Interviewer: A tryptophan sits on a helix at the binding site of our target, a flavodoxin domain-containing protein from Acinetobacter. Facing it is an 82-residue minibinder.

The target sequence is: ALLFFAAPYIDQNAKPWLITYATQTGVAEQLAWSTATSLQEAHQPVQVKSVQQLTEADLQQHEQILFVISTYGTGEAPDLASNFAKKLLKTNLELQHVKYAVLALGSKEYPDTYCSFGHTVDEWLKNNGAKAFFDIIEVDNANPADIQNWNQALVKATKLDLHAVNIEK

The starting binder is: ESLKEKFIKLFRKILKKIPTEESEDILRDLEDNLEAYRDSSSAFNFLKFAFYQVMSLLKNVELSDEEEEMIEELVELFEEIR

How do they meet?

Designer: That tryptophan, W33, shares its helix with target T37, Q40 and E41, near a strand carrying V46 and V48 and an N-terminal loop. The binder mainly presents its third helix. Every structure and outcome here is a computed prediction, untested by experiment. We compare each mutant with the parent sequence, meaning the best design so far, and all substitutions are in the binder.

Interviewer: Pick the right word for binding with Y37N+E79Y: stronger or weaker?

Designer: Much weaker, by prediction. Binder Y37 hydrogen-bonds to target E29 and W33, whereas the shorter asparagine only grazes E29. The new Y79 reaches target F5 and P8, but the binder shifts, and its F44 and N45 lose backbone hydrogen bonds to target E168.

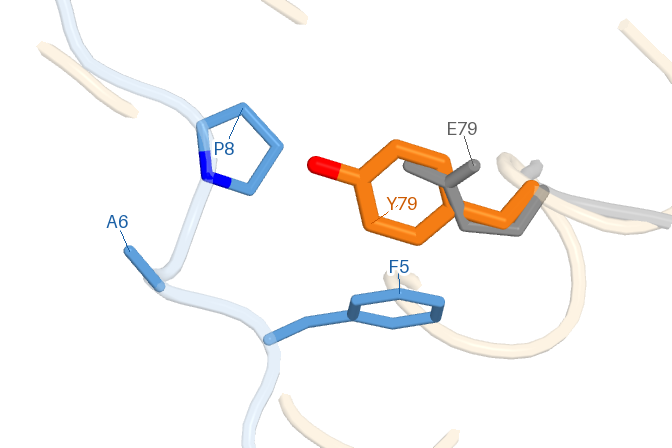
E79Y near target F5, A6 and P8, with the old binder laid onto the new pose, the old side chain gray, the new one orange and target residues blue. Only one of the repeated predictions is pictured each time, with dashes for its possible hydrogen bonds; the discussion ignores those that don't recur across predictions.

Interviewer: Is binding impaired by Q53R+F78Y?

Designer: Yes, severely in the model, which cannot place the binder reliably. Binder Q53 only brushes target Q40 and V46, and binder F78 is similarly marginal at target A6. Such light contacts don't explain the drop.

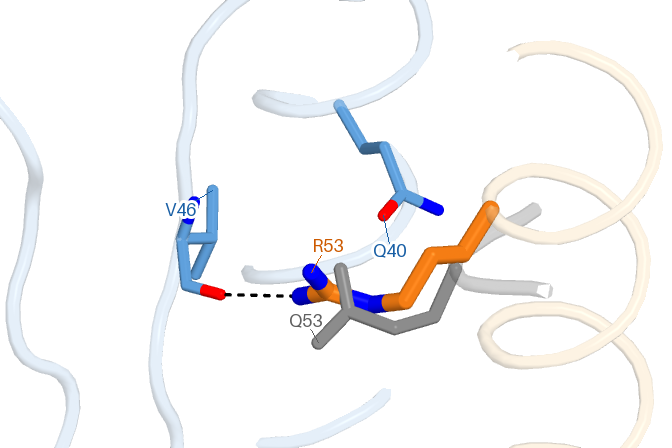
Q53R with target Q40 and V46.

Interviewer: What's the verdict on F46M+F49Y?

Designer: Unfavourable, with far weaker predicted binding and no trustworthy arrangement. In the parent sequence, F46 rests on target W33, and F49 nestles among target W33, A36, Q40, V46 and V48. Both rings beside the tryptophan change at once, so I can't blame either alone.

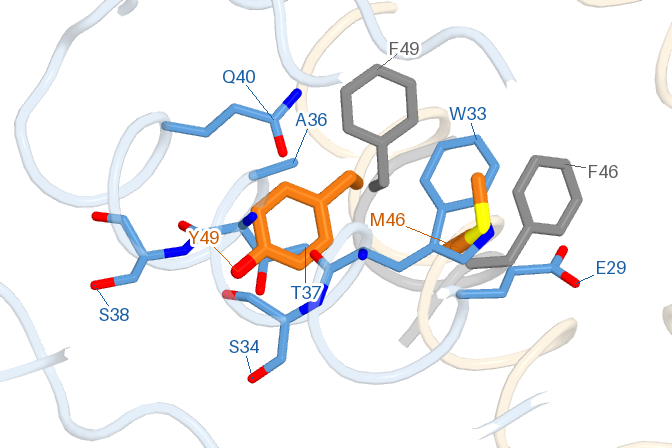
F46M+F49Y laid onto the parent's pose, with target residues including W33, A36, T37 and Q40.

Interviewer: Would F44N+S56V disrupt binding to the target?

Designer: No, predicted binding looks about the same. Binder position 44 trades a backbone hydrogen bond to target E168 for simple contact. Valine at 56 still meets target I10 but lacks serine's hydroxyl, and the bond to target Q12 goes. New bonds from binder S41 and Q53 to the target backbone may compensate. The parent sequence stays.

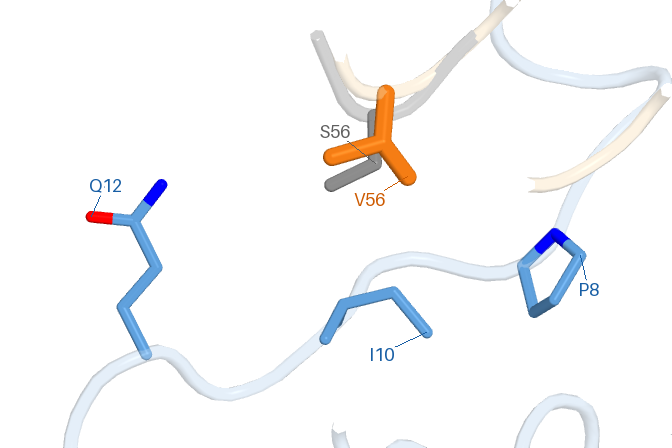
S56V with target P8, I10 and Q12.

Interviewer: Is binding lost with Y52V+M55I?

Designer: Yes, predicted binding declines sharply. Binder Y52 spans target A7, P8, Q40 and E41, hydrogen-bonding to E41. Valine keeps P8 and Q40 and meets I10, but loses A7 and E41. Binder M55 lies against target L3 and A7, while isoleucine merely skims the loop. The binder shifts, perhaps because these shorter, branched side chains cannot fill the same space.

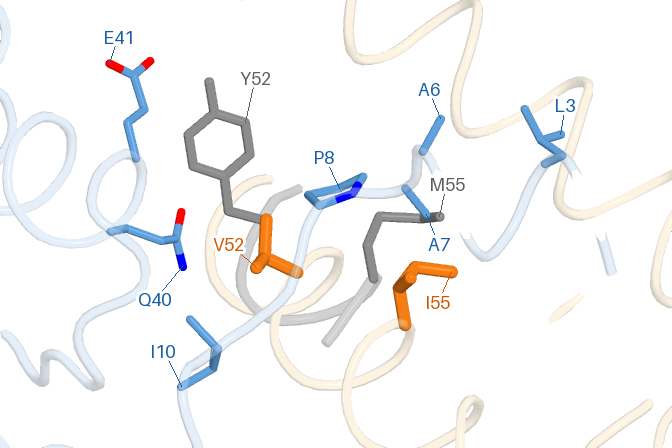
Y52V+M55I with target residues including L3, A7, P8, Q40 and E41.

Interviewer: Stronger or weaker with S42A+K59R?

Designer: Stronger, the model predicts. Binder S42 hardly reaches target Q30, but alanine, which also suits a helix, settles against it. Binder K59 only skirts target Y9, whereas arginine lies along target F4 and hydrogen-bonds to the backbone of F4 and A7. Its guanidinium group is well suited to a loop's exposed carbonyls. Either substitution could contribute, and both enter the parent sequence.

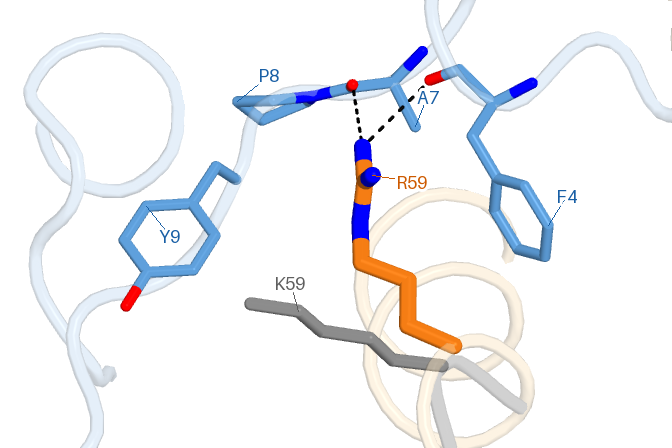
K59R with target F4, A7, P8 and Y9.

Interviewer: Does K48R+R59F impair binding?

Designer: Yes, heavily by prediction, and the binder's position becomes uncertain. Phenylalanine cannot make binder R59's hydrogen bonds to the target loop. Binder K48 lies on target T37 and forms a salt bridge with target E41; arginine keeps the charge but changes the shape. Either could be costly.

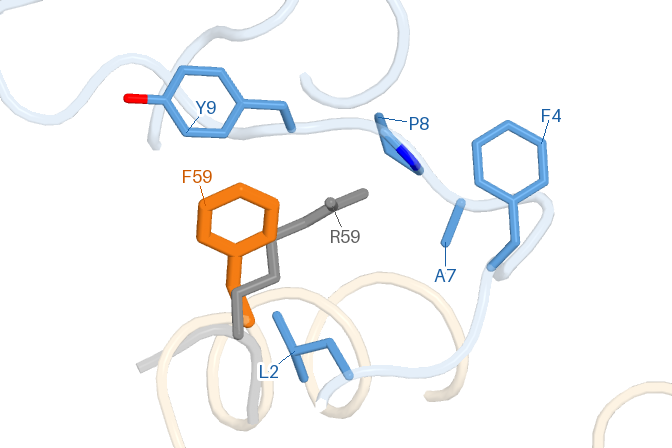
R59F with target L2, F4, A7, P8 and Y9.

Interviewer: And the verdict on Y37F+A42Q?

Designer: Unfavourable: modelled binding is much weaker. In this parent sequence Y37 has no lasting target contact, and phenylalanine makes none either. Glutamine at 42 still meets target Q30, but the binder moves, breaking its K48 salt bridge to target E41 and drawing its F51 and Y52 away from target A6 and A7. The longer glutamine may push it aside.

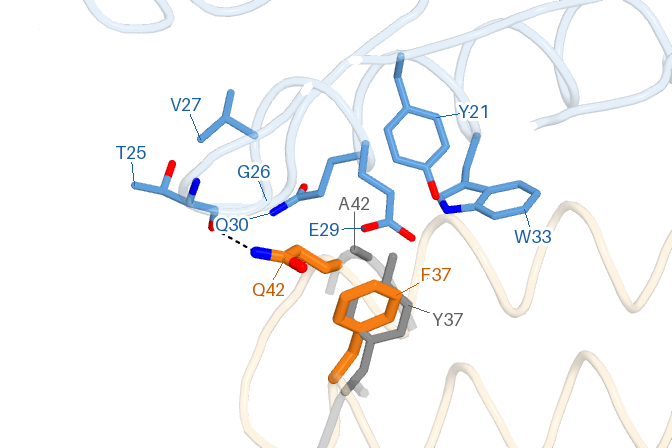
Y37F+A42Q with target residues including E29, Q30 and W33.

Interviewer: Would F49I+F51H disrupt binding?

Designer: Yes, the prediction is severe disruption, with no dependable complex. Isoleucine replaces binder F49's flat ring with a smaller, branched group that may fit poorly between target W33 and the strand valines. Histidine also makes binder position 51 more polar beside target A6.

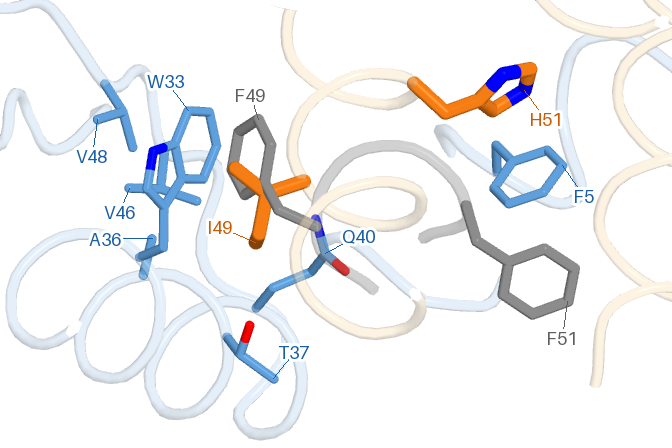
F49I+F51H with target residues including W33, A36, Q40, V46 and V48.

Interviewer: Is binding lost with S41K+F46K+F51Y?

Designer: No, it's gained in the prediction, and all three join the parent sequence. Binder K46 leans on target W33 as phenylalanine did, plausibly through its long hydrocarbon stem. Binder K41 is as peripheral as the serine, only brushing target K169, and Y51 touches target A6 more lightly than F51 did. Binder N45 gains a hydrogen bond to target T37, but the contacts don't single out a cause.

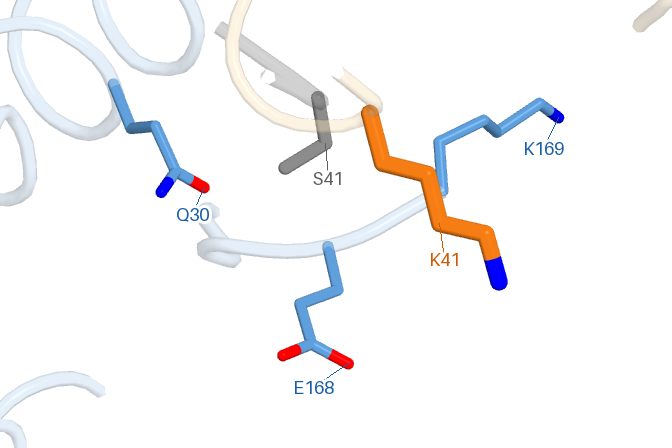
S41K with target Q30, E168 and K169.

Interviewer: Which word fits binding with K46E+K48R+E79D: stronger or weaker?

Designer: Far weaker, as computed, with no reliable placement. Glutamate at 46 puts a negative charge where lysine lay against target W33's electron-rich ring, probably a poor match. Binder position 79 scarcely meets target A6. K48R again alters the partner of target E41, and appearing in another large drop makes it suspect, though it isn't isolated.

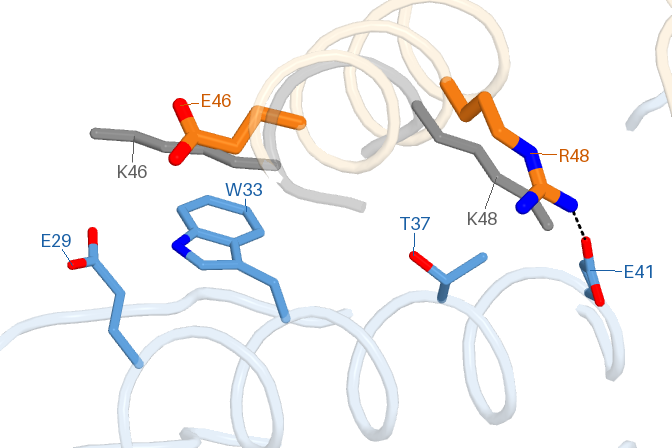
K46E+K48R with target E29, W33, T37 and E41.

Interviewer: Is binding impaired by Y52L+S56N+R59H?

Designer: Yes, greatly, the model says. Leucine at 52 still touches target P8, Q40 and E41, but loses A7 and cannot hydrogen-bond to E41. Binder R59 now rests on target F4 and Y9, while histidine only grazes Y9. Binder N56 adds a bond to target I10's backbone, yet binder N45 and Q53 lose theirs to target T37 and Q40.

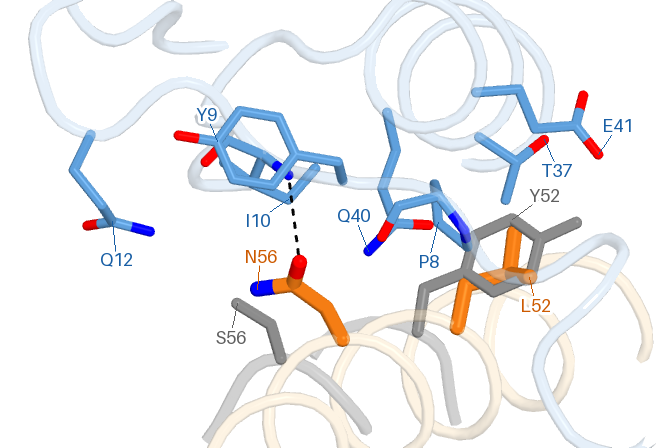
Y52L+S56N with target residues including P8, I10, Q40 and E41.

Interviewer: What's the verdict on F49Y+Q53N?

Designer: Neutral. Predicted binding is about unchanged, so the parent sequence stands. Tyrosine at 49 keeps phenylalanine's contacts and adds a hydrogen bond to target V46's backbone. Asparagine at 53 preserves the bond glutamine now makes to target Q40. So tyrosine can fit here, and the earlier F46M+F49Y drop may reflect its companion substitution or its different parent.

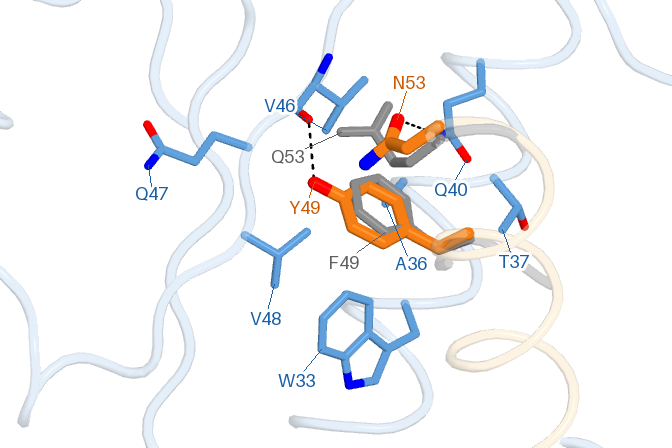
F49Y+Q53N with target residues including W33, Q40, V46 and V48.

Interviewer: Would K41L+A42R+K48A disrupt binding?

Designer: Yes, badly in the prediction, which leaves the docking unresolved. Alanine at 48 cannot form the salt bridge to target E41, and arginine at 42 brings bulk where alanine sits close to target Q30. Both are plausible causes. Binder K41 has little contact to lose.

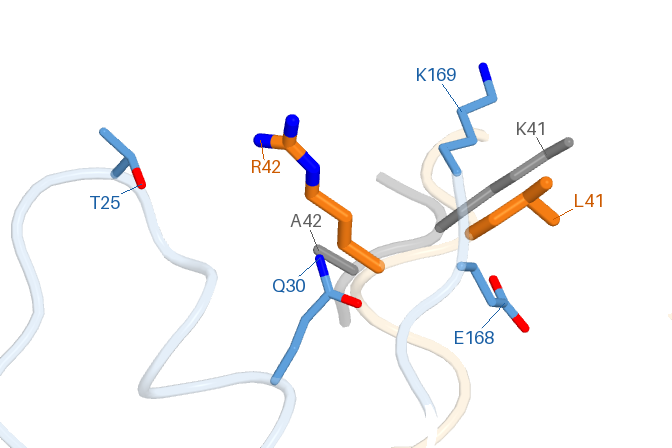
K41L+A42R with target T25, Q30, E168 and K169.

Interviewer: Is binding lost with Q53W+I81E?

Designer: Yes, computed binding falls steeply. Bulky tryptophan gives up binder Q53's hydrogen bond to target Q40 and hardly contacts it. Binder position 81 has no persistent target contact before or after, although a new charge there could affect the binder's own fold.

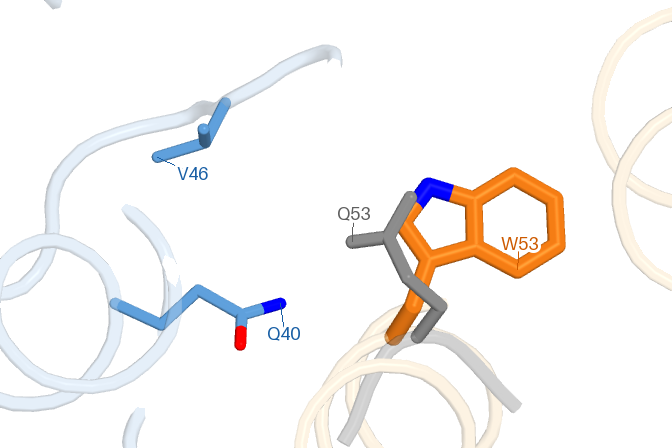
Q53W with target Q40 and V46.

Interviewer: Stronger or weaker with F49Q+L58F+E79W?

Designer: Much weaker by prediction, with no convincing complex. Polar, flexible glutamine seems a poor replacement for binder F49 among target W33, A36, V46 and V48. Binder L58 and E79 only skim target F4 and A6, but larger rings there could also interfere.

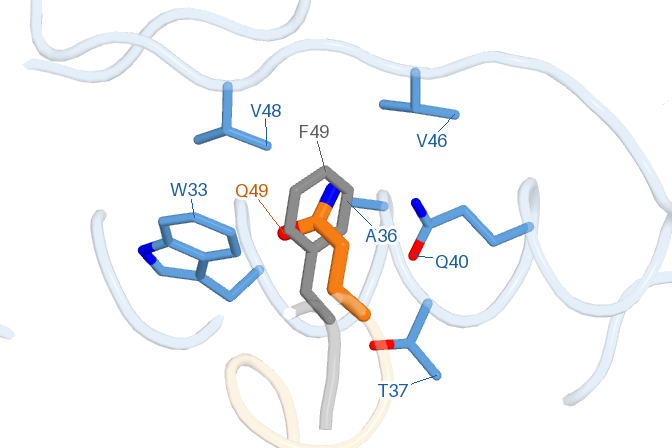
F49Q with target residues including W33, A36, V46 and V48.

Interviewer: Is binding impaired by N45Y+D65E?

Designer: Not at all; it's predicted to be enhanced. Binder N45 contacts target W33 and S34 and hydrogen-bonds to T37. Tyrosine gives up that bond, keeps W33 and S34, and extends to target N166, I167 and E168. Binder Y52 also gains contact with target T37. Position 65 has no stable target contact either way, so the ring's wider reach is the likelier explanation. Both substitutions are kept.

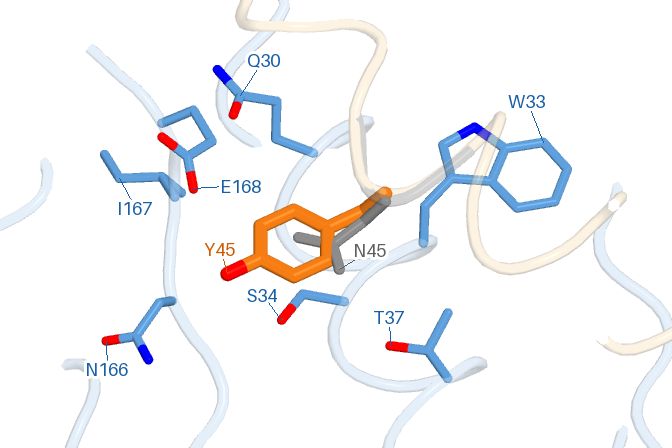
N45Y with target residues including W33, S34, N166, I167 and E168.

Interviewer: Which design comes out best overall?

Designer: That mutant, which carries S41K+S42A+N45Y+F46K+F51Y+K59R+D65E. Its predicted binding is far better than the starting binder's, and its interface is modelled with confidence.

Its sequence is: ESLKEKFIKLFRKILKKIPTEESEDILRDLEDNLEAYRDSKAAFYKLKFAYYQVMSLLRNVELSEEEEEMIEELVELFEEIR

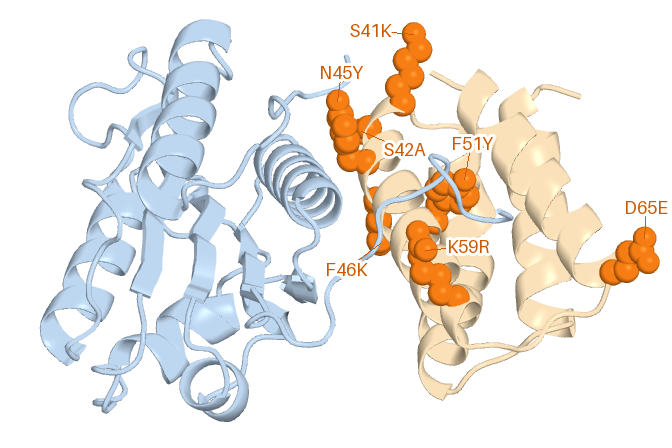
The final complex, with the target pale blue, the binder pale orange and side chains that differ from the start as orange spheres.

Interviewer: So what does this target want from a binder?

Designer: The predictions favour a helix that surrounds target W33. Binder position 49 suits an aromatic ring, phenylalanine or possibly tyrosine, between W33 and the strand valines. Tyrosine at 45 links W33 to the target's C-terminal loop, and lysine serves alongside at 46. Position 42 suits a small alanine against target Q30.

Further along, they favour binder K48 and Y52 converging on target E41, an amide at 53 for target Q40, and arginine at 59 for the N-terminal loop. Binder M55, S56 and the fourth helix add contacts with that loop.

They argue against non-aromatic residues at 49 or 52, bulk at 42 or 53, a negative charge at 46, and replacing K48 or R59. Because the substitutions come in groups, each of these preferences is an inference.